# Editing a nanobody against ComFB

The site considered here on competence protein ComFB, from Clostridiaceae, posed a problem of mixed chemistry. Its helices set lysines and glutamates among leucines and aromatic rings, so a binder had to cover nonpolar surface without stranding charged groups. All structures and binding outcomes below came from computation, not experiment.

Target sequence: MTLYNFMETEAKYHLKEVLNKYPTACKCEECKNDILAIALNNLPPKYISRSIGEVSSKLKSQLEGQFPADILRELTKATEIVIRNPRHK

Starting nanobody: QVQLVESGGSLVQPGGSLRLSCAASGRPLRENILGWFRQAPGKEREFVAAIDLIFETTNYADSAKGRFTLSRDNTKNTVYLQMNSLKPDDTAVYYCAANFGITITRREEDYVYWGQGTQVTVSS

Modelled complex:
């Protein structure tokens, strides 16, 4: 049985689009994880298991207009924070 | 439901090349990570290679580095494993698997969906 937070998958799915808007942002694994961590800590988790994937899809459809907007907003905020506080010089 | 189907396994001579395919059916693949594992007779299944489907970064087992290359075709929802300079030790059933994780993992227990496998045999 596998349990995971579907919001992690969705945030990563949208991260590429957000980073394209910030060509100077560092795209190394560590910086991407910094962005994801900040954004995910400001988003409600959506835990699902492999056995209820269809139910999760219906929940996602029900919230679809709200989820993408919220995810993009938090990723943008997180990207700007990481750019202003780079771990690389 | 996604179903992963491997293809391309065959008999090949040492030093030869083979391209394996992993196609997703049923729905577009939303899992972020796709990996290849293999199992030789009498051995445990082992990691071969994986690709991050969002950023297209790759990770290869030491036995695969320099000989195997991952690529994908978004228009066909398919990932390819190009295997060059094949050796008898590469003989195994090759499986593709998908995972929802953020980063690539070599642990088979982290992969959620698995294909049925395709046989690769390297012998003269």
């Amino acid at each position: 049985m596998t349990l995971y937070n579907f919001m992690e998958t969705e945030a990563k799915y949208h991260l590429k689009e957000v980073l394209n808007k910030y060509p100077t942002a560092c795209k190394c694994e560590e910086c991407k994880n910094d962005i994801l961590a900040i954004a995910l800590n400001n988003l409600p988790p959506k835990y699902i298991s492999r056995s209820i994937g269809e139910v999760s899809s219906k929940l996602k459809s029900q919230l679809e207009g709200q989820f993408p907007a919220d995810i993009l907003r938090e990723l943008t905020k997180a990207t700007e924070i990481v750019i202003r506080n780079p771990r690389h010089k | 439901q996604v179903q992963l189907v491997e293809s391309g396994g065959s008999l090949v001579q040492p030093g030869g090349s083979l391209r394996l395919s992993c196609a997703a059916s049923g729905r577009p693949l939303r899992e972020n990570i796709l990996g290849w594992f293999r199992q030789a007779p009498g051995k445990e299944r082992e990691f071969v290679a994986a690709i991050d489907l969002i950023f297209e970064t790759t990770n290869y087992a030491d036995s695969a580095k320099g000989r195997f290359t991952l690529s994908r075709d978004n228009t066909k929802n398919t990932v390819y494993l190009q295997m060059n300079s094949l050796k008898p030790d590469d003989t195994a059933v090759y499986y593709c698997a998908a995972n929802f994780g953020i980063t690539i993992t070599r642990r088979e227990e982290d992969y959620v969906y698995w294909g049925q496998g395709t046989q690769v045999t390297v012998s003269s």

Numbering is sequential along each chain, not by an antibody scheme. Initially, the binder's Arg30 and Asp52 formed salt bridges with target Glu10 and Lys12, respectively, while its Ile54, Phe55, Phe100 and Ile102 supplied nonpolar contact. Each design was compared with the working design, the best up to that point.

## E31I

The E31I substitution enhanced predicted affinity and was carried forward. Neither glutamate nor isoleucine at this CDR1 position touched the target steadily, but binder Leu29 now reached target Phe6, and binder Arg30 reached target Thr9. The benefit was probably indirect, perhaps through how the loop settled.

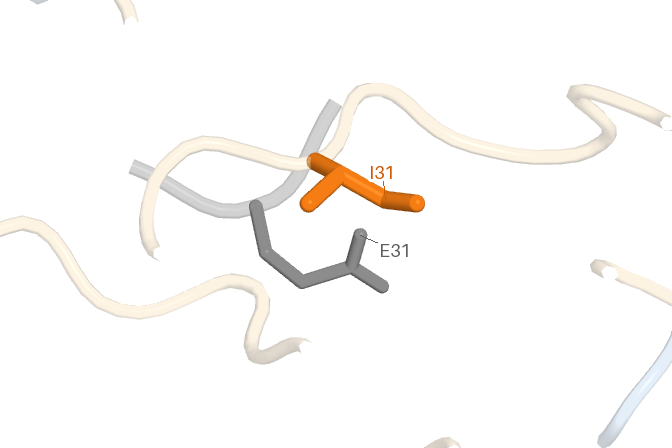
E31I, with the old side chain gray and the new one orange; target residues, blue in these close-ups, are too distant to appear. Each close-up shows one of several predicted models, with close polar atoms joined by dashes; the text counts only contacts that most of the models share.

## I102M

Predicted affinity after I102M stood below that of the working design. In CDR3, Ile102 had rested against target Glu8 and Lys12, with a backbone hydrogen bond to the latter. The variant could not be placed reliably; flexible methionine may have braced the loop less well than branched isoleucine.

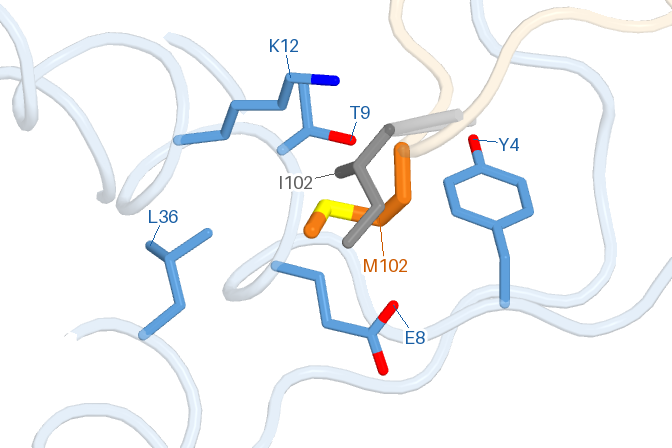
I102M near target Glu8, Thr9 and Lys12.

## F55R

F55R was predicted to bind far more weakly than the working design, and its position was uncertain. Phe55 in CDR2 had lain against target Lys12, Leu15, Lys16 and Lys32. Lysine's hydrocarbon stem suits an aromatic ring, whereas arginine probably brought unwelcome positive charge.

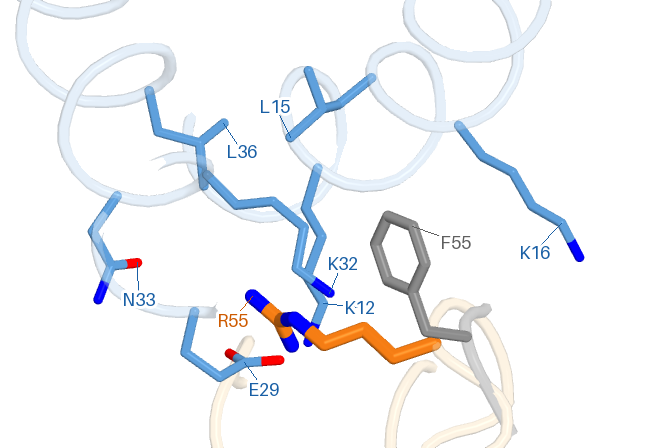
F55R, overlaid on the earlier pose, near target Lys12, Leu15, Lys16 and Lys32.

## I54M+F100Y

For I54M+F100Y, the computed verdict was a severely impaired binder, with no dependable pose. Ile54 in CDR2 had contacted target Lys12, Tyr13 and Lys16, and Phe100 in CDR3 had contacted target Tyr4, Phe6 and Ile48. A longer chain or an added hydroxyl could have disturbed either fit, but their effects were not separated.

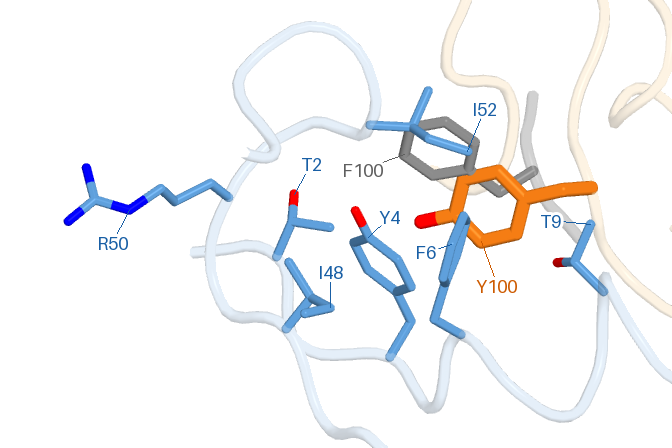
F100Y near target Tyr4, Phe6, Thr9 and Ile48.

## R30T+N99R

The R30T+N99R pair sharply reduced predicted affinity and left the binding geometry unresolved. Threonine could not reproduce Arg30's salt bridge to target Glu10 and offered less surface to target Thr9 and Tyr13. Asn99 in CDR3 had made no steady contact, though arginine there may also have contributed.

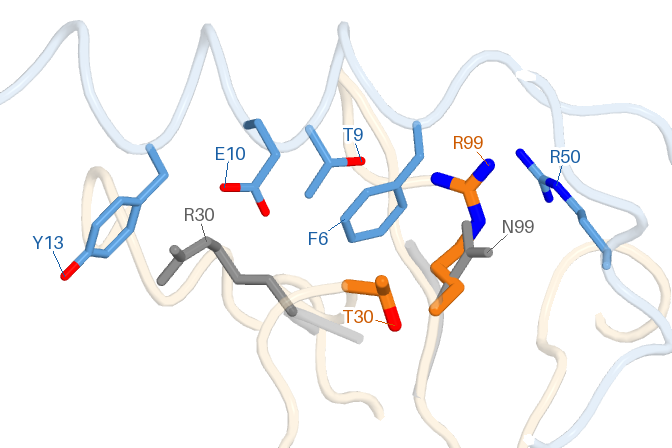
R30T+N99R, overlaid on the earlier pose, near target Thr9, Glu10, Tyr13 and Arg50.

## I54V

Predicted affinity after I54V stood about level with that of the working design, which kept Ile54. Valine preserved the contacts with target Lys12, Tyr13 and Lys16, including the backbone hydrogen bond to Lys16, while a few contacts changed elsewhere. A smaller branched side chain apparently sufficed.

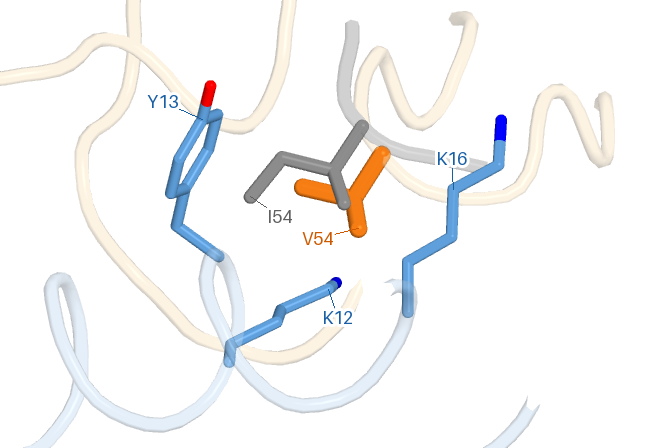
I54V beside target Lys12, Tyr13 and Lys16.

## L29K

Against the working design, L29K was far weaker in the prediction and found no convincing placement. Leu29 in CDR1 had nestled against target Phe6 and Val55, a nonpolar patch where lysine's charge would probably be costly to bury.

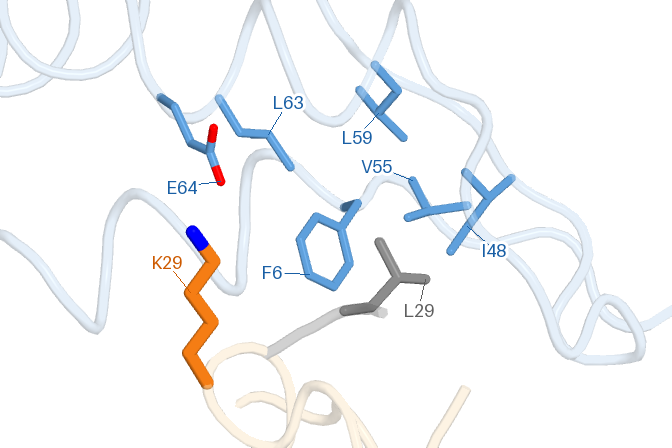
L29K, overlaid on the earlier pose, near target Phe6, Ile48 and Val55.

## D110F

The D110F variant was computed to be an impaired binder, with an uncertain pose. Asp110 in CDR3 had no steady partner on the target, so contacts did not explain the loss.

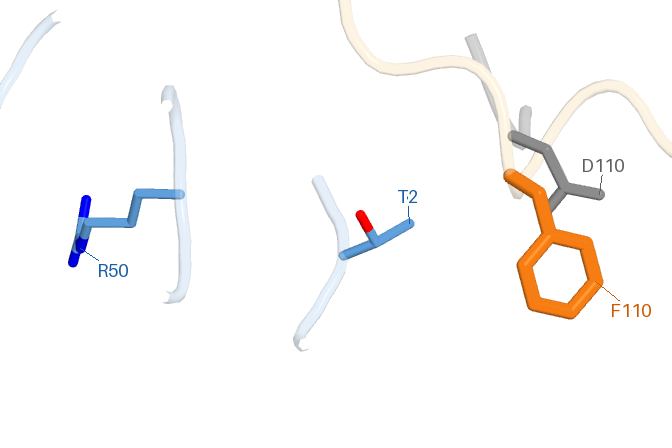
D110F near target Thr2 and Arg50.

## D52L+F55L

The D52L+F55L pair greatly reduced predicted affinity, and no trustworthy complex emerged. These CDR2 edits removed both the charge that paired with target Lys12 and the ring that spanned target Lys12, Leu15, Lys16 and Lys32. Either loss could have been responsible.

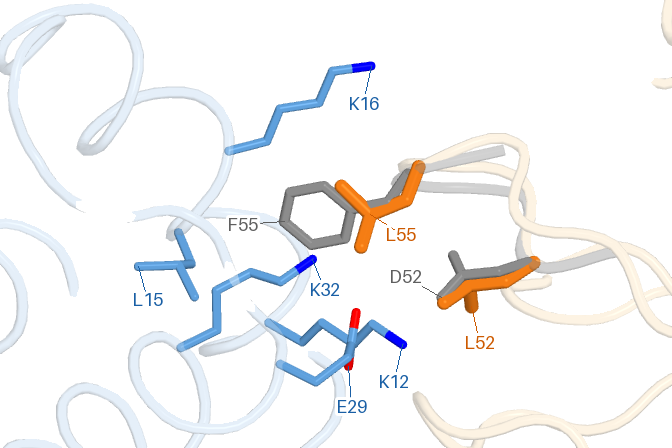
D52L+F55L, overlaid on the earlier pose, near target Lys12, Leu15, Lys16 and Lys32.

## R30K

Predicted affinity after R30K fell far below that of the working design, with the pose left in doubt. Arg30 had bridged to target Glu10 while lying against Thr9 and Tyr13. Lysine kept the charge, suggesting that arginine's reach and flat, hydrogen-bonding guanidinium group also mattered.

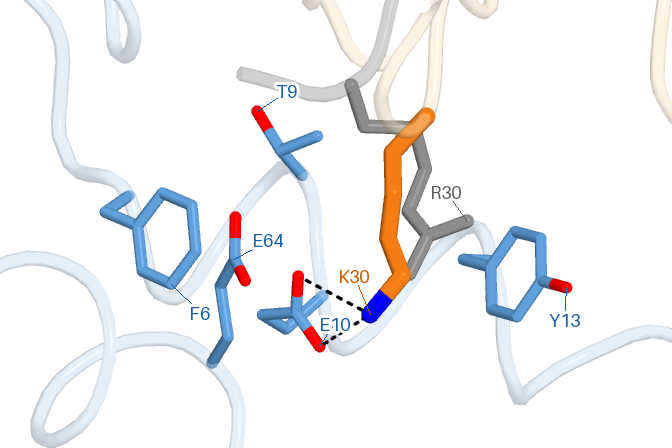
R30K near target Thr9, Glu10 and Tyr13.

## D52S

D52S was modelled as far weaker than the working design and could not be positioned with confidence. Short, neutral serine could not replace the salt bridge to target Lys12. With no accompanying edit, this result pointed to a need for the carboxylate.

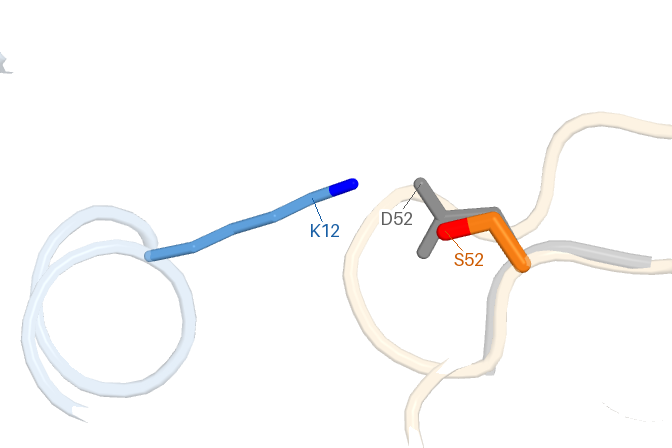
D52S, overlaid on the earlier pose, near target Lys12.

## N32I

For N32I, the computed verdict was an improved binder, and it joined E31I in the working design. Asn32 in CDR1 had touched target Lys12; isoleucine reached Thr9 as well, plausibly covering their nonpolar parts better. Binder Arg30 traded its contact with target Thr9 for closer packing with Glu10 and a hydrogen bond to Tyr13, while binder Ile54 lost touch with target Lys12.

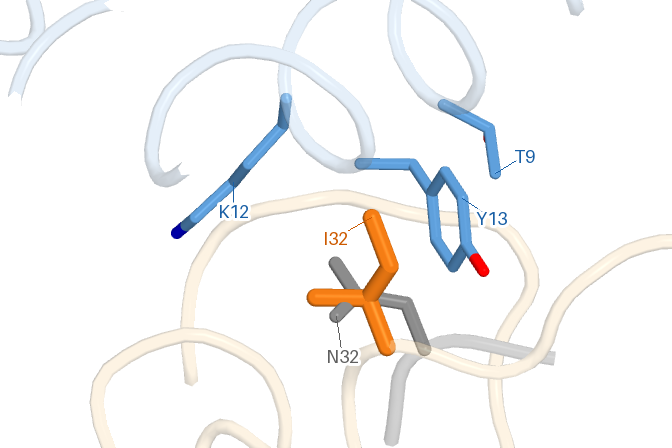
N32I beside target Thr9, Lys12 and Tyr13.

## N99D+F100H

The N99D+F100H pair enhanced predicted affinity, and both edits were kept. Position 99 still made no steady contact. His100 retained phenylalanine's contact with target Tyr4 and backbone hydrogen bond to Thr9, but lost Ile48. Binder Leu29 gained target Lys60, and binder Ile54 regained target Lys12. These adjustments may have helped, although neither edit could be credited alone.

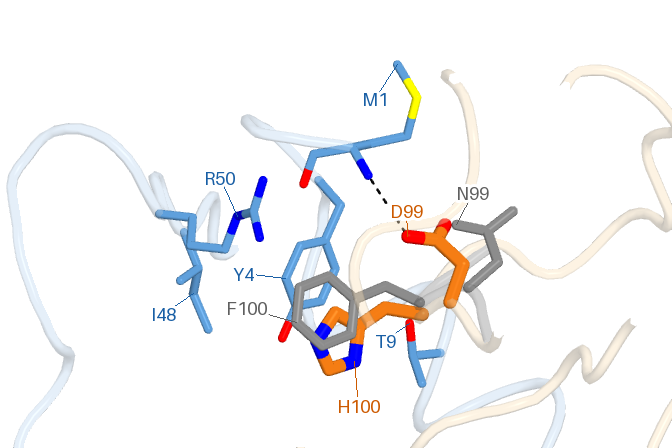
N99D+F100H near target Tyr4, Thr9, Ile48 and Arg50.

## R30S

Predicted affinity after R30S stood far below that of the working design. Serine hydrogen-bonded to target Glu10 and Lys60, but the salt bridge and the contacts with Tyr13 disappeared. Binder Leu29 and Ile54 also lost target Ile48 and Lys12, respectively. A small polar group seemed a poor replacement for arginine's charge and surface.

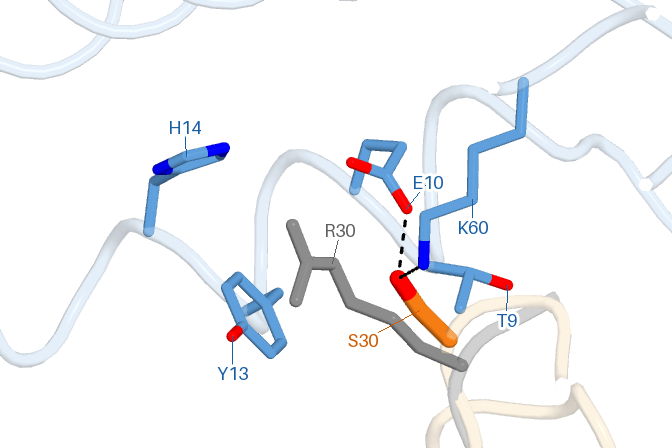
R30S near target Glu10, Tyr13 and Lys60.

## R30N+F55W

Compared with the working design, R30N+F55W was predicted to be far weaker. The binder shifted, and Asn30 hydrogen-bonded to target Tyr4 instead of engaging Glu10 and Tyr13. Trp55 reached target Glu29 and Leu36 and hydrogen-bonded to the Lys12 backbone, but left Lys16 and Leu19; binder Ile54 also lost target Lys16. Since replacing Arg30 alone had been so costly, tryptophan's share remained unknown.

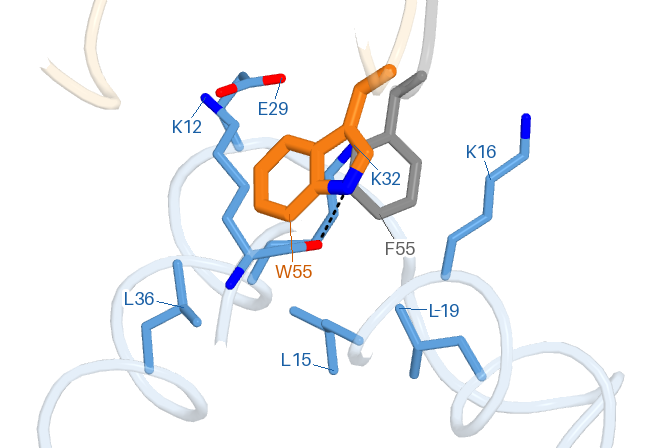
F55W among target Lys12, Leu15, Lys16, Glu29, Lys32 and Leu36.

## D110Q

The D110Q variant was computed to be a roughly equivalent binder and was not adopted. Neither residue contacted the target steadily. Alongside D110F, this suggested that the position tolerated losing its charge but preferred a polar side chain.

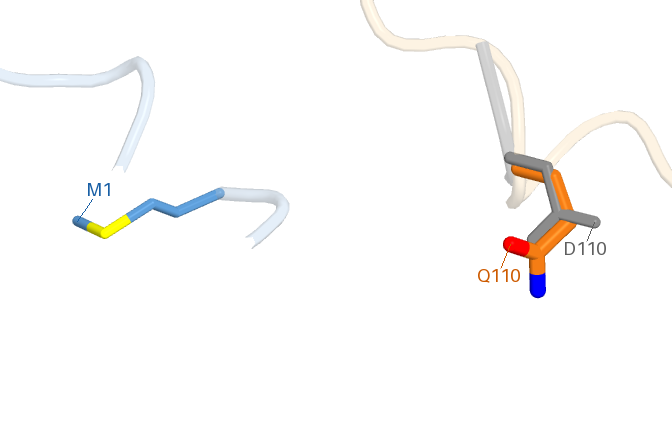
D110Q near target Met1.

## The final design

The best design overall carried E31I+N32I+N99D+F100H. It was predicted to bind far better than the starting nanobody, with moderate confidence in the modelled interface.

Final sequence: QVQLVESGGSLVQPGGSLRLSCAASGRPLRIIILGWFRQAPGKEREFVAAIDLIFETTNYADSAKGRFTLSRDNTKNTVYLQMNSLKPDDTAVYYCAADHGITITRREEDYVYWGQGTQVTVSS

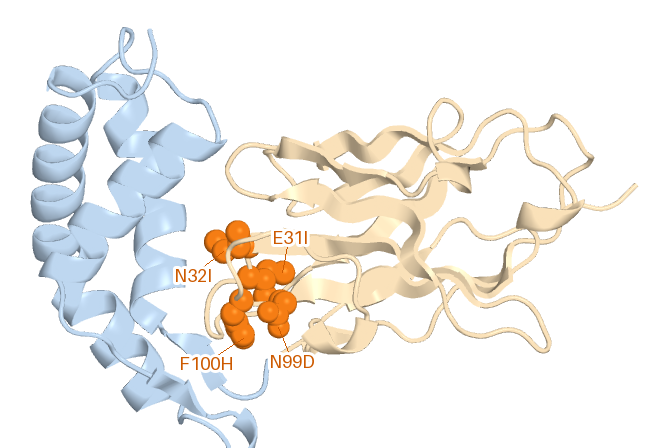
The final complex, with the target pale blue, the binder pale orange and the side chains changed by E31I+N32I+N99D+F100H as orange spheres.

## What this target wants from a binder

The predictions favored two charged anchors: binder Arg30 against target Glu10 and Tyr13, and binder Asp52 against target Lys12. Around them, they favored nonpolar binder side chains: Leu29 at target Phe6 and Ile48, Ile32 at Thr9 and Lys12, isoleucine or valine at position 54 beside Tyr13, Phe55 among the lysine stems and Leu15, and Ile102 at Glu8 and Lys12. Binder His100 beside target Tyr4 was favored together with Asp99, and Ile31 appeared to help without direct contact.

The predictions argued against replacing either anchor, even arginine with lysine, and against positive charge at binder positions 29 and 55, methionine at 102 or phenylalanine at 110. Overall, they favored pairing the charged tips of target Glu10 and Lys12 while covering the surrounding hydrocarbon with well-fitted nonpolar groups.